The target is a beta-hydroxyacyl-ACP dehydratase from Companilactobacillus, an enzyme of bacterial fatty acid synthesis. The site, approached here by a nanobody, spans helix, strand and loop residues and mixes hydrophobic side chains with polar and charged ones.

The target sequence, possibly one domain of the protein: MTTKPENLIPQRYPFEFIDKFVRVEAGVEASAIKLISINEWFFSQDNPNNLIVPRPFVIEMMAQTGVGAILSLHEGENLNVFFGGIRNAMFFKDIVPGDVLNITVKMKKIKGKVGLGSGIVLRNEVVICKADLIFIIEG

The starting nanobody: EVQLVESGGGLVQPGGSLRLSCAASGGTFGVGAMGWFRQAPGKEREFVAAIGLMVGLTAYADSVKGRFTISADNSKNTAYLQMNSLKPEDTAVYYCAKKLLLKRFDWGQGTLVTVSS

All structures and binding outcomes here are computed predictions, not laboratory measurements. Numbering runs sequentially along each chain and follows no antibody scheme.

Of the nanobody's three binding loops, CDR1 starts near target V67 and L79 to V81, CDR2 lies along the helical stretch from P56 to V67, and CDR3 covers Y13, F15 and I18 to F21. Each step applies edits to the working design, the best nanobody so far. Edited positions always belong to the binder, and the residues they touch belong to the target.

Step 1 is M54F+F105L. In CDR2, M54 rests against target A63, Q64, V67, F83 and F135, while F105 in CDR3 meets Y13 and F15. Predicted binding is essentially unchanged, and neither edit is kept. F54 trades Q64 and V67 for F82, and L105 keeps both aromatic partners. These look like roughly even exchanges of hydrophobic packing.

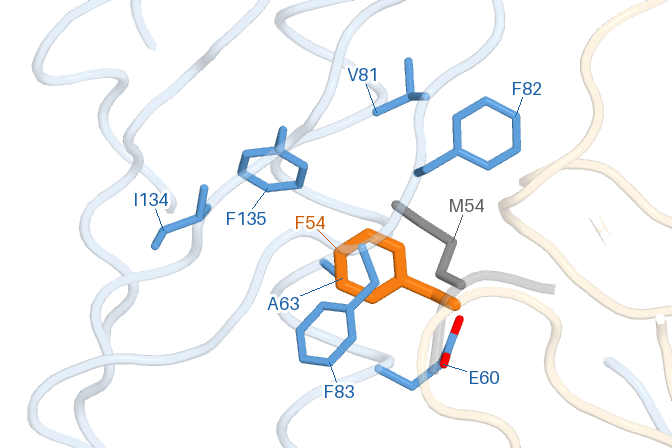
M54F, with the old side chain in gray, the new one in orange, and target residues including A63, F82, F83 and F135 in blue. Throughout, dashed lines are the polar contacts of just the one model drawn; only those that persist from model to model count as bonds in the text.

Step 2 tries L57P+L102Q. L57 in CDR2 touches target P56 and F57, and L102 in CDR3 lies across I18 to F21. The pair is predicted to improve binding and joins the working design. P57 adds contact with target E60, and Q102 hydrogen bonds to the backbone of F21. The backbones of binder L53 and G56 also gain hydrogen bonds to E60. Proline may steady CDR2 around that glutamate, though either edit could explain the gain.

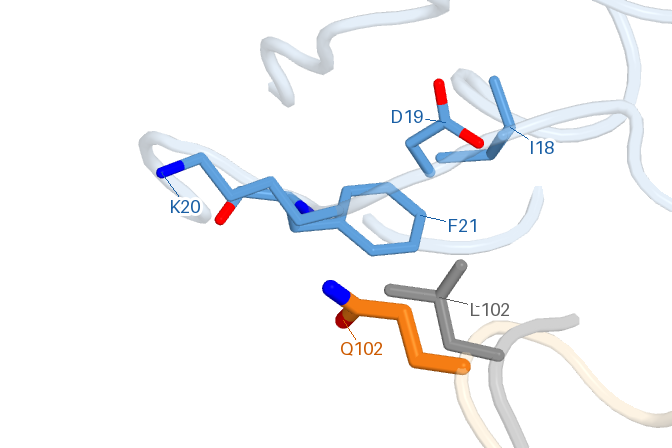
L102Q beside target I18, D19, K20 and F21.

Step 3 makes G52L+L53V in CDR2. G52 only grazes target F17 and E60, and the L53 backbone bonds to E60. Predicted binding is sharply reduced, so both edits are dropped. The nanobody can no longer be placed reliably on the target. One possibility is that leucine needs room that glycine did not.

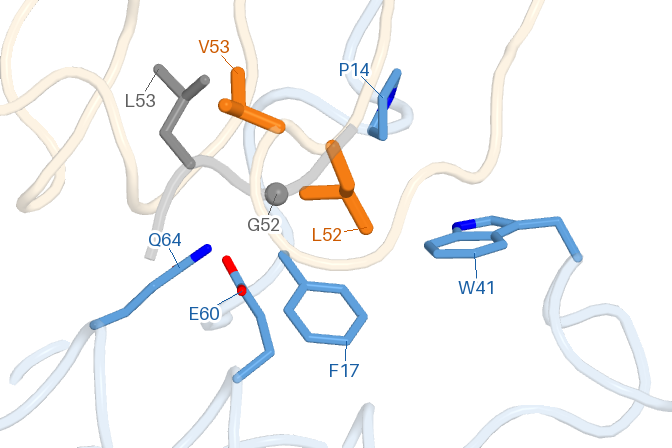
G52L+L53V near target F17, W41, E60 and Q64.

Step 4 combines P57I+K99Y+Q102N+F105Y. P57 sits on target P56, F57 and E60. In CDR3, K99 forms a salt bridge with E16, Q102 holds K20 and F21, and F105 meets Y13 and F15. The set is predicted to impair binding and is discarded. I57 exchanges E60 for F17, Y99 touches F15 but lacks the salt bridge, and N102 has no lasting partner. Y105 gives up F15 and hydrogen bonds to E16, apparently too little to offset the losses.

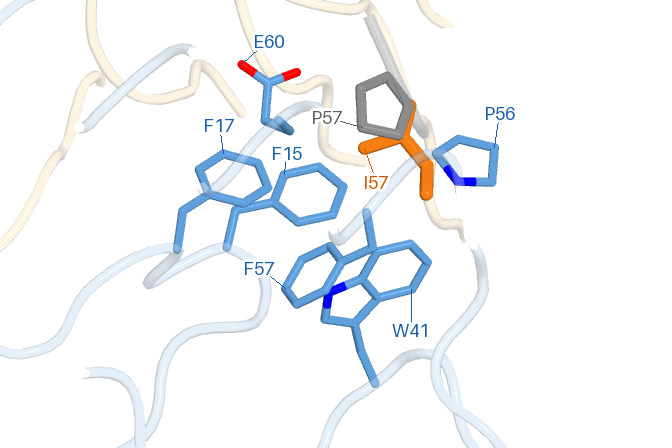
P57I among target F17, P56, F57 and E60.

Step 5 is G27Y+G52N+V55G+R104H. V55 nestles against target I59, E60 and F83, with a backbone bond to E60. The others make only glancing contact: G27 with N78 and N80, G52 with F17 and E60, and R104 with E6. Predicted binding is greatly reduced, with no dependable binding geometry, and the working design stands. Removing valine's packing and crowding position 52 are both plausible causes.

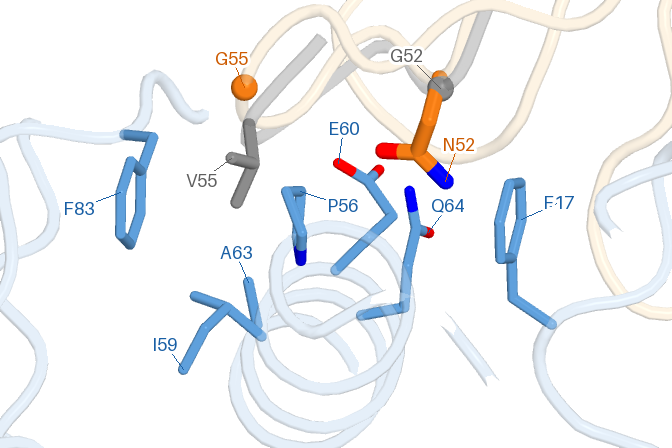
V55G and G52N laid onto the earlier design's pose, near target F17, I59, E60 and F83.

Step 6 pairs G52F+Q102G. G52 lies at the edge of target F17 and E60, while Q102 contacts K20 and bonds to the F21 backbone. These edits are predicted to diminish binding severely and are left behind. F52 reaches target P14, F15, F17, W41 and E60, but the nanobody shifts, binder L53 loses its bond to E60, and G102 holds nothing steadily. New contacts may be a poor bargain when they displace an existing fit.

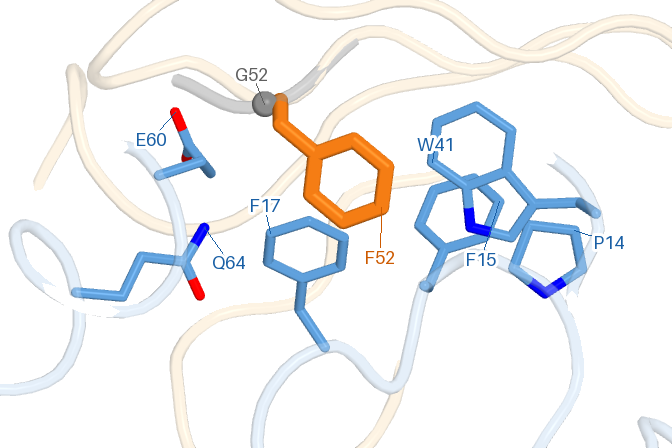
G52F amid target P14, F15, F17, W41 and E60.

Step 7 tests G32N+G56Y. Both glycines make backbone hydrogen bonds, G32 in CDR1 to target Q64 and G56 in CDR2 to E60. Predicted binding falls steeply, and the edits are set aside. No trustworthy pose emerges. Glycine may be what lets these loops bring their backbones so close to the helix.

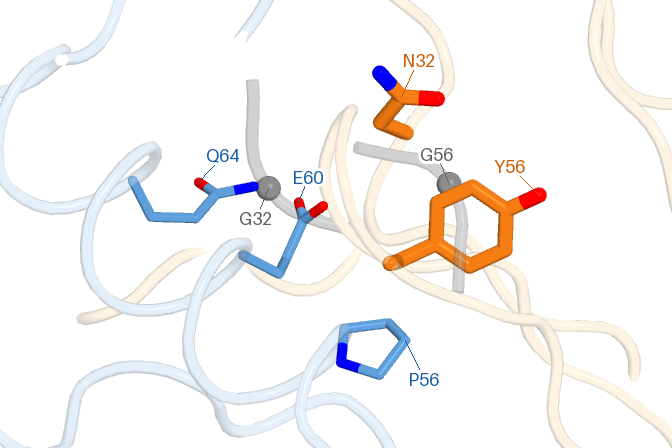
G56Y and G32N overlaid on the earlier pose, with target P56, E60 and Q64.

Step 8 is M54L alone. The methionine occupies a largely hydrophobic patch of target A63, Q64, V67, V81, F82, F83 and F135, and its backbone bonds to E60. The edit is predicted to boost binding and is carried forward. L54 keeps all those partners except F135, while binder V31 loses L71 and Q102 loses its bond to F21. The contacts do not explain the gain, though leucine's lower flexibility may make it less costly to hold in place.

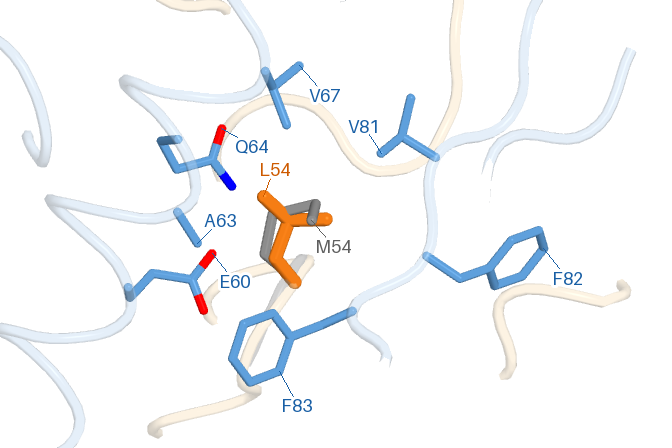
M54L against target A63, Q64, V67, V81, F82 and F83.

Step 9 brings V55L+K99Y. V55 touches target I59, E60 and F83, and K99 lies on F15 while pairing with E16. Predicted binding is reduced, so neither edit stays. L55 keeps valine's contacts, but neighboring G56 loses its bond to target E60. Y99 touches F15 and E16 and bonds to the I18 backbone, yet cannot form a salt bridge. The missing charge or a disturbed CDR2 could be responsible.

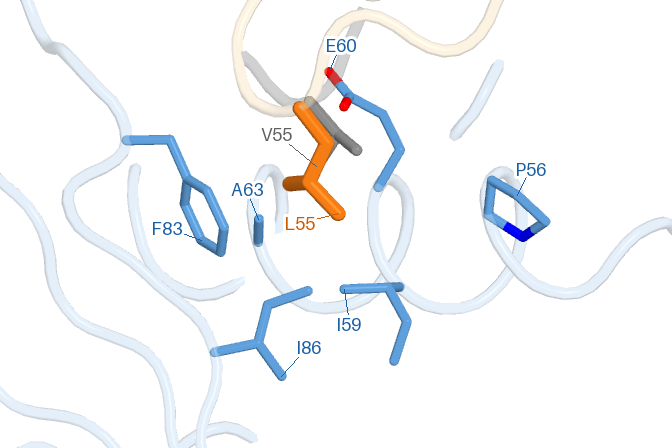
V55L beside target I59, E60 and F83.

Step 10 introduces G30S+K99R+L100F+K103R. G30 in CDR1 brushes target Q64 and V81, K99 engages F15 and E16, and neither L100 nor K103 has a consistent partner. Predicted binding is improved, and this becomes the working design. S30 bonds through its backbone to Q64 and also bonds to the V81 backbone. R99 retains lysine's contacts and adds a hydrogen bond to the Y13 backbone. F100 settles on F21 and Q64 as binder L101 leaves Q64, and R103 remains free. The added bonds and aromatic packing probably help, but their shares cannot be separated.

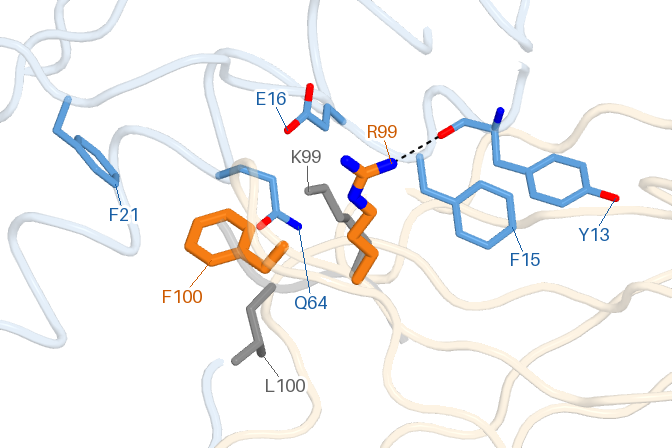
K99R and L100F with target Y13, F15, E16, F21 and Q64.

Step 11 is G32R+L54A. The G32 backbone bonds to target Q64, and L54 covers the patch around A63, V67 and F83. The pair is predicted to impair binding heavily and is rejected. With no reliable placement to inspect, the likely suspects are a bulky arginine beside the helix and an alanine too short to cover the patch.

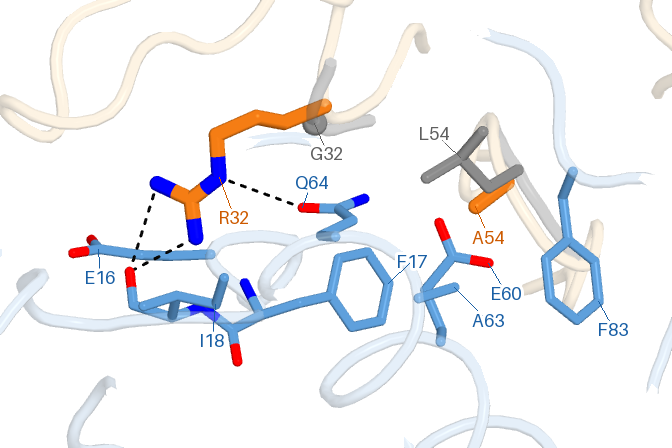
L54A and G32R near target E16, E60, A63, Q64 and F83.

Step 12 tries G56Q+P57Y. G56 bonds to target E60, and P57 fits against F17, P56, F57 and E60. Predicted binding drops substantially, leaving the working design as it was. Q56 preserves the backbone bond, but Y57 now touches target F42, P54 and P56. Farther away, binder S30 loses Q64 and F100 loses F21, suggesting that changes to this compact turn spread across the interface.

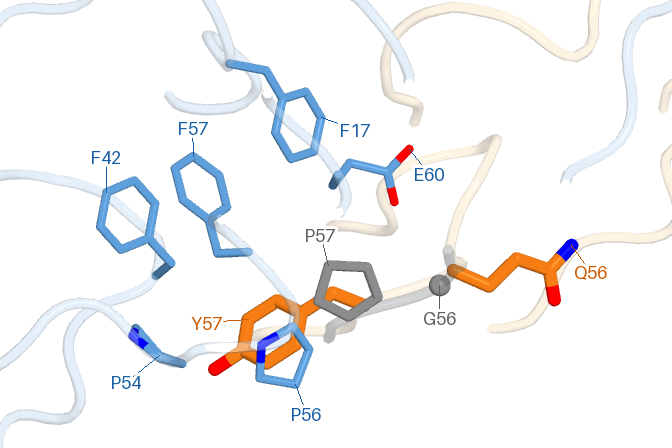
P57Y and G56Q with target F17, F42, P54, P56, F57 and E60.

Step 13 makes the single edit V55A, where valine contacts target I59, E60 and F83. It is predicted to diminish binding and is not kept. A55 retains F83 and E60, including the backbone bond, but no longer reaches I59. Binder R99 also loses its salt bridge to E16. Valine's branched side chain seems to supply packing that alanine cannot.

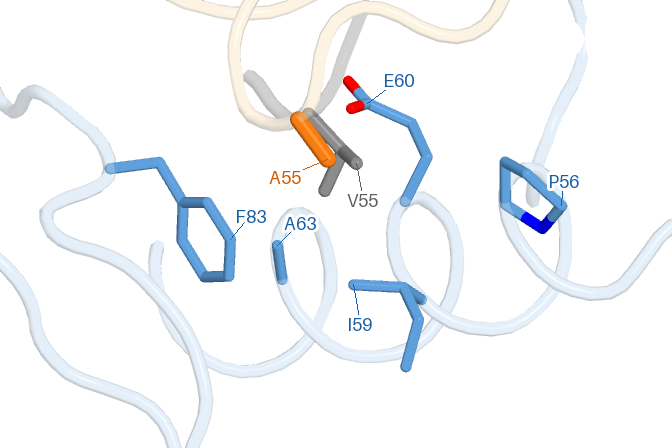
V55A next to target I59, E60 and F83.

Step 14 combines A50I+L54Q+L101V+F105A. A50 touches target F15 and W41, L54 the patch around V67, L101 the group of I18, K20 and F21, and F105 the rings of Y13 and F15. Predicted binding is far weaker, no convincing pose appears, and the set is dropped. Disturbing several hydrophobic contacts at once is probably too much, though no single edit can be blamed.

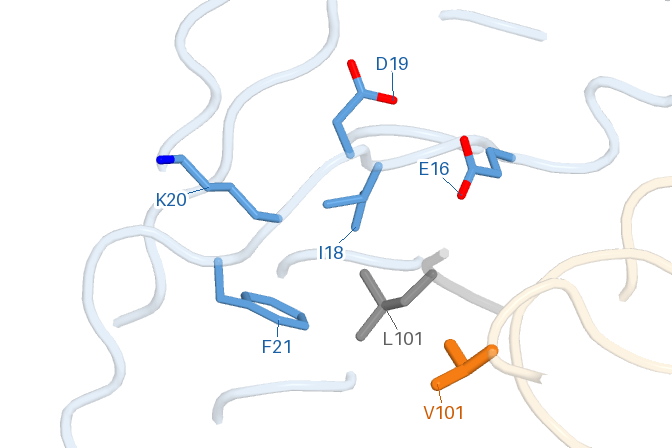
L101V placed on the earlier pose, near target I18, K20 and F21.

Step 15 is T28L+I51G+G52W+L101K. T28 rests on target L71, I51 skims W41, G52 skims F17, W41 and E60, and L101 contacts I18, K20 and F21. The edits are predicted to impair binding greatly and are discarded. The nanobody's position becomes uncertain. Tryptophan may overfill position 52, and lysine at 101 would put a positive charge near target K20.

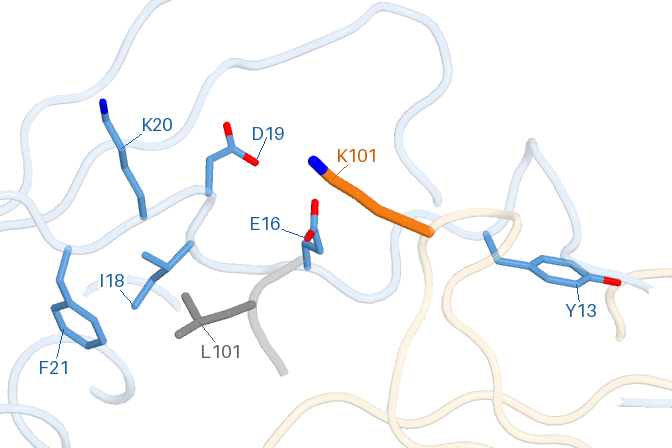
L101K superimposed on the earlier pose, with target I18, D19, K20 and F21.

Step 16 tests V31D in CDR1, where valine only lightly contacts target Q64, V67 and L71. Predicted binding is about the same, so valine stays. D31 still just brushes Q64 and L71, which may explain why a charge is tolerated. Elsewhere, binder R99 loses its salt bridge and F100 loses F21, while L101 gains Q64, with no clear net effect.

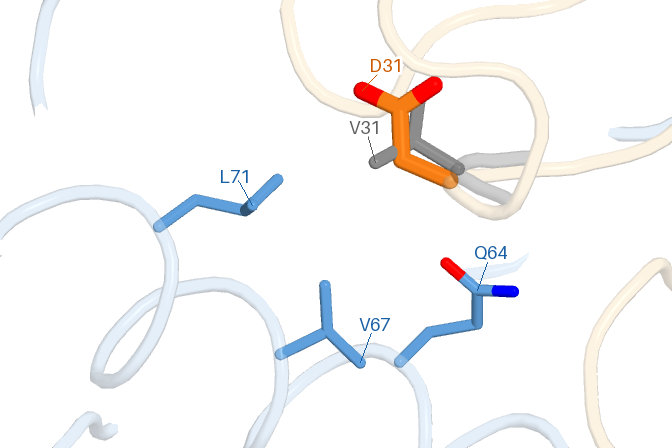
V31D near target Q64, V67 and L71.

Step 17 is L54Y, replacing the leucine that lies against target A63, Q64, V67 and V81 to F83. Predicted binding is strongly reduced, and leucine is retained. Y54 loses F82 and F83, while binder S30, F47 and F100 lose contacts with target Q64, F15 and F21, respectively. Since phenylalanine was tolerated in step 1, the trouble may be tyrosine's extra hydroxyl, or a ring fitting less well in the current design.

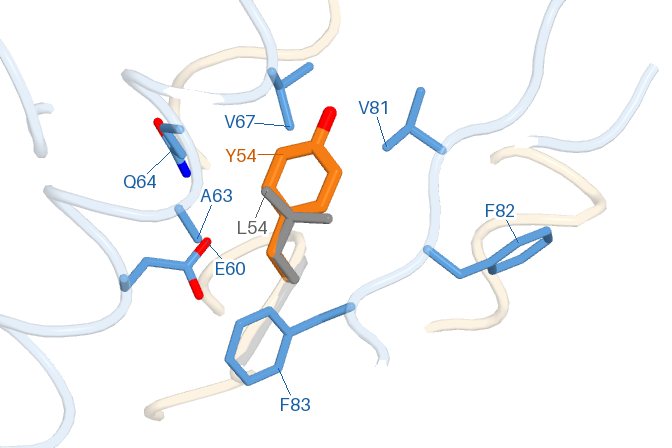
L54Y among target A63, Q64, V67, V81, F82 and F83.

Step 18 applies T28I+V31T+G32T+Q102R. T28 touches target L71, V31 grazes Q64, V67 and L71, G32 bonds to Q64, and Q102 by now lies against E16 with a backbone bond to it. The set is predicted to diminish binding sharply and is not adopted. I28 moves to N80, T31 disengages, T32 keeps its bond while pressing on Q64, and R102 scarcely reaches L8. Binder S30 loses its bond to Q64 and R99 its salt bridge. Crowding at Q64 and a looser hold on E16 may both contribute.

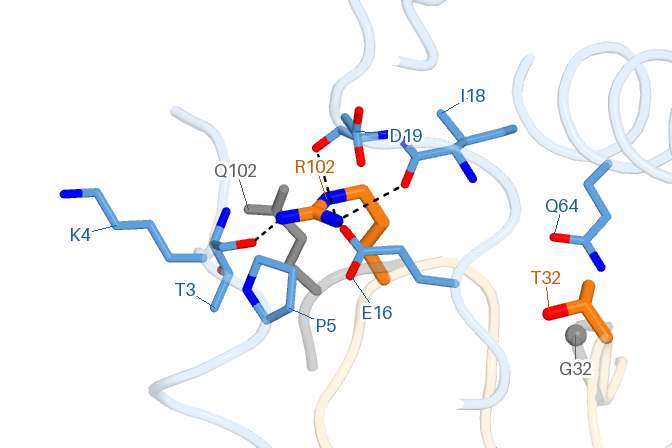
Q102R and G32T, with the old binder laid onto the new pose and target E16, I18, D19 and Q64 shown.

The best design overall is the one from step 10, carrying G30S+M54L+L57P+K99R+L100F+L102Q+K103R. Its predicted binding is much improved over the start, although confidence in the modelled interface is only moderate.

Its sequence: EVQLVESGGGLVQPGGSLRLSCAASGGTFSVGAMGWFRQAPGKEREFVAAIGLLVGPTAYADSVKGRFTISADNSKNTAYLQMNSLKPEDTAVYYCAKRFLQRRFDWGQGTLVTVSS

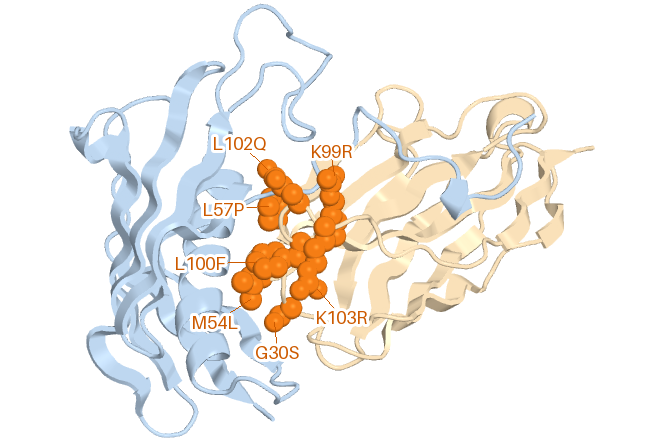
The final complex, with the target in pale blue, the binder in pale orange, and side chains that differ from the start as orange spheres.

For this target, the predictions favor a compact, hydrophobic CDR2 held against the helix. That means leucine at binder position 54 for the patch around target V67 and F83, valine at 55 to reach I59, and proline at 57, with backbone hydrogen bonds from 54 to 56 onto E60. In CDR1, they favor small residues at 30 and 32 whose backbones bond to target Q64.

In CDR3, the favored pattern is a positive side chain at 99 facing target E16, hydrophobic ones at 100 and 101 around F21, glutamine at 102, and a sizeable hydrophobic one at 105 against Y13 and F15. Binder F37, F47 and A50 add packing around target F15.

The predictions argue most directly against tyrosine at 54 and alanine at 55, each tested alone. They also favor keeping glycine at 32, 52 and 56. Those positions were only changed alongside other edits, but every variant that put a side chain on one of them suffered a large loss in predicted binding.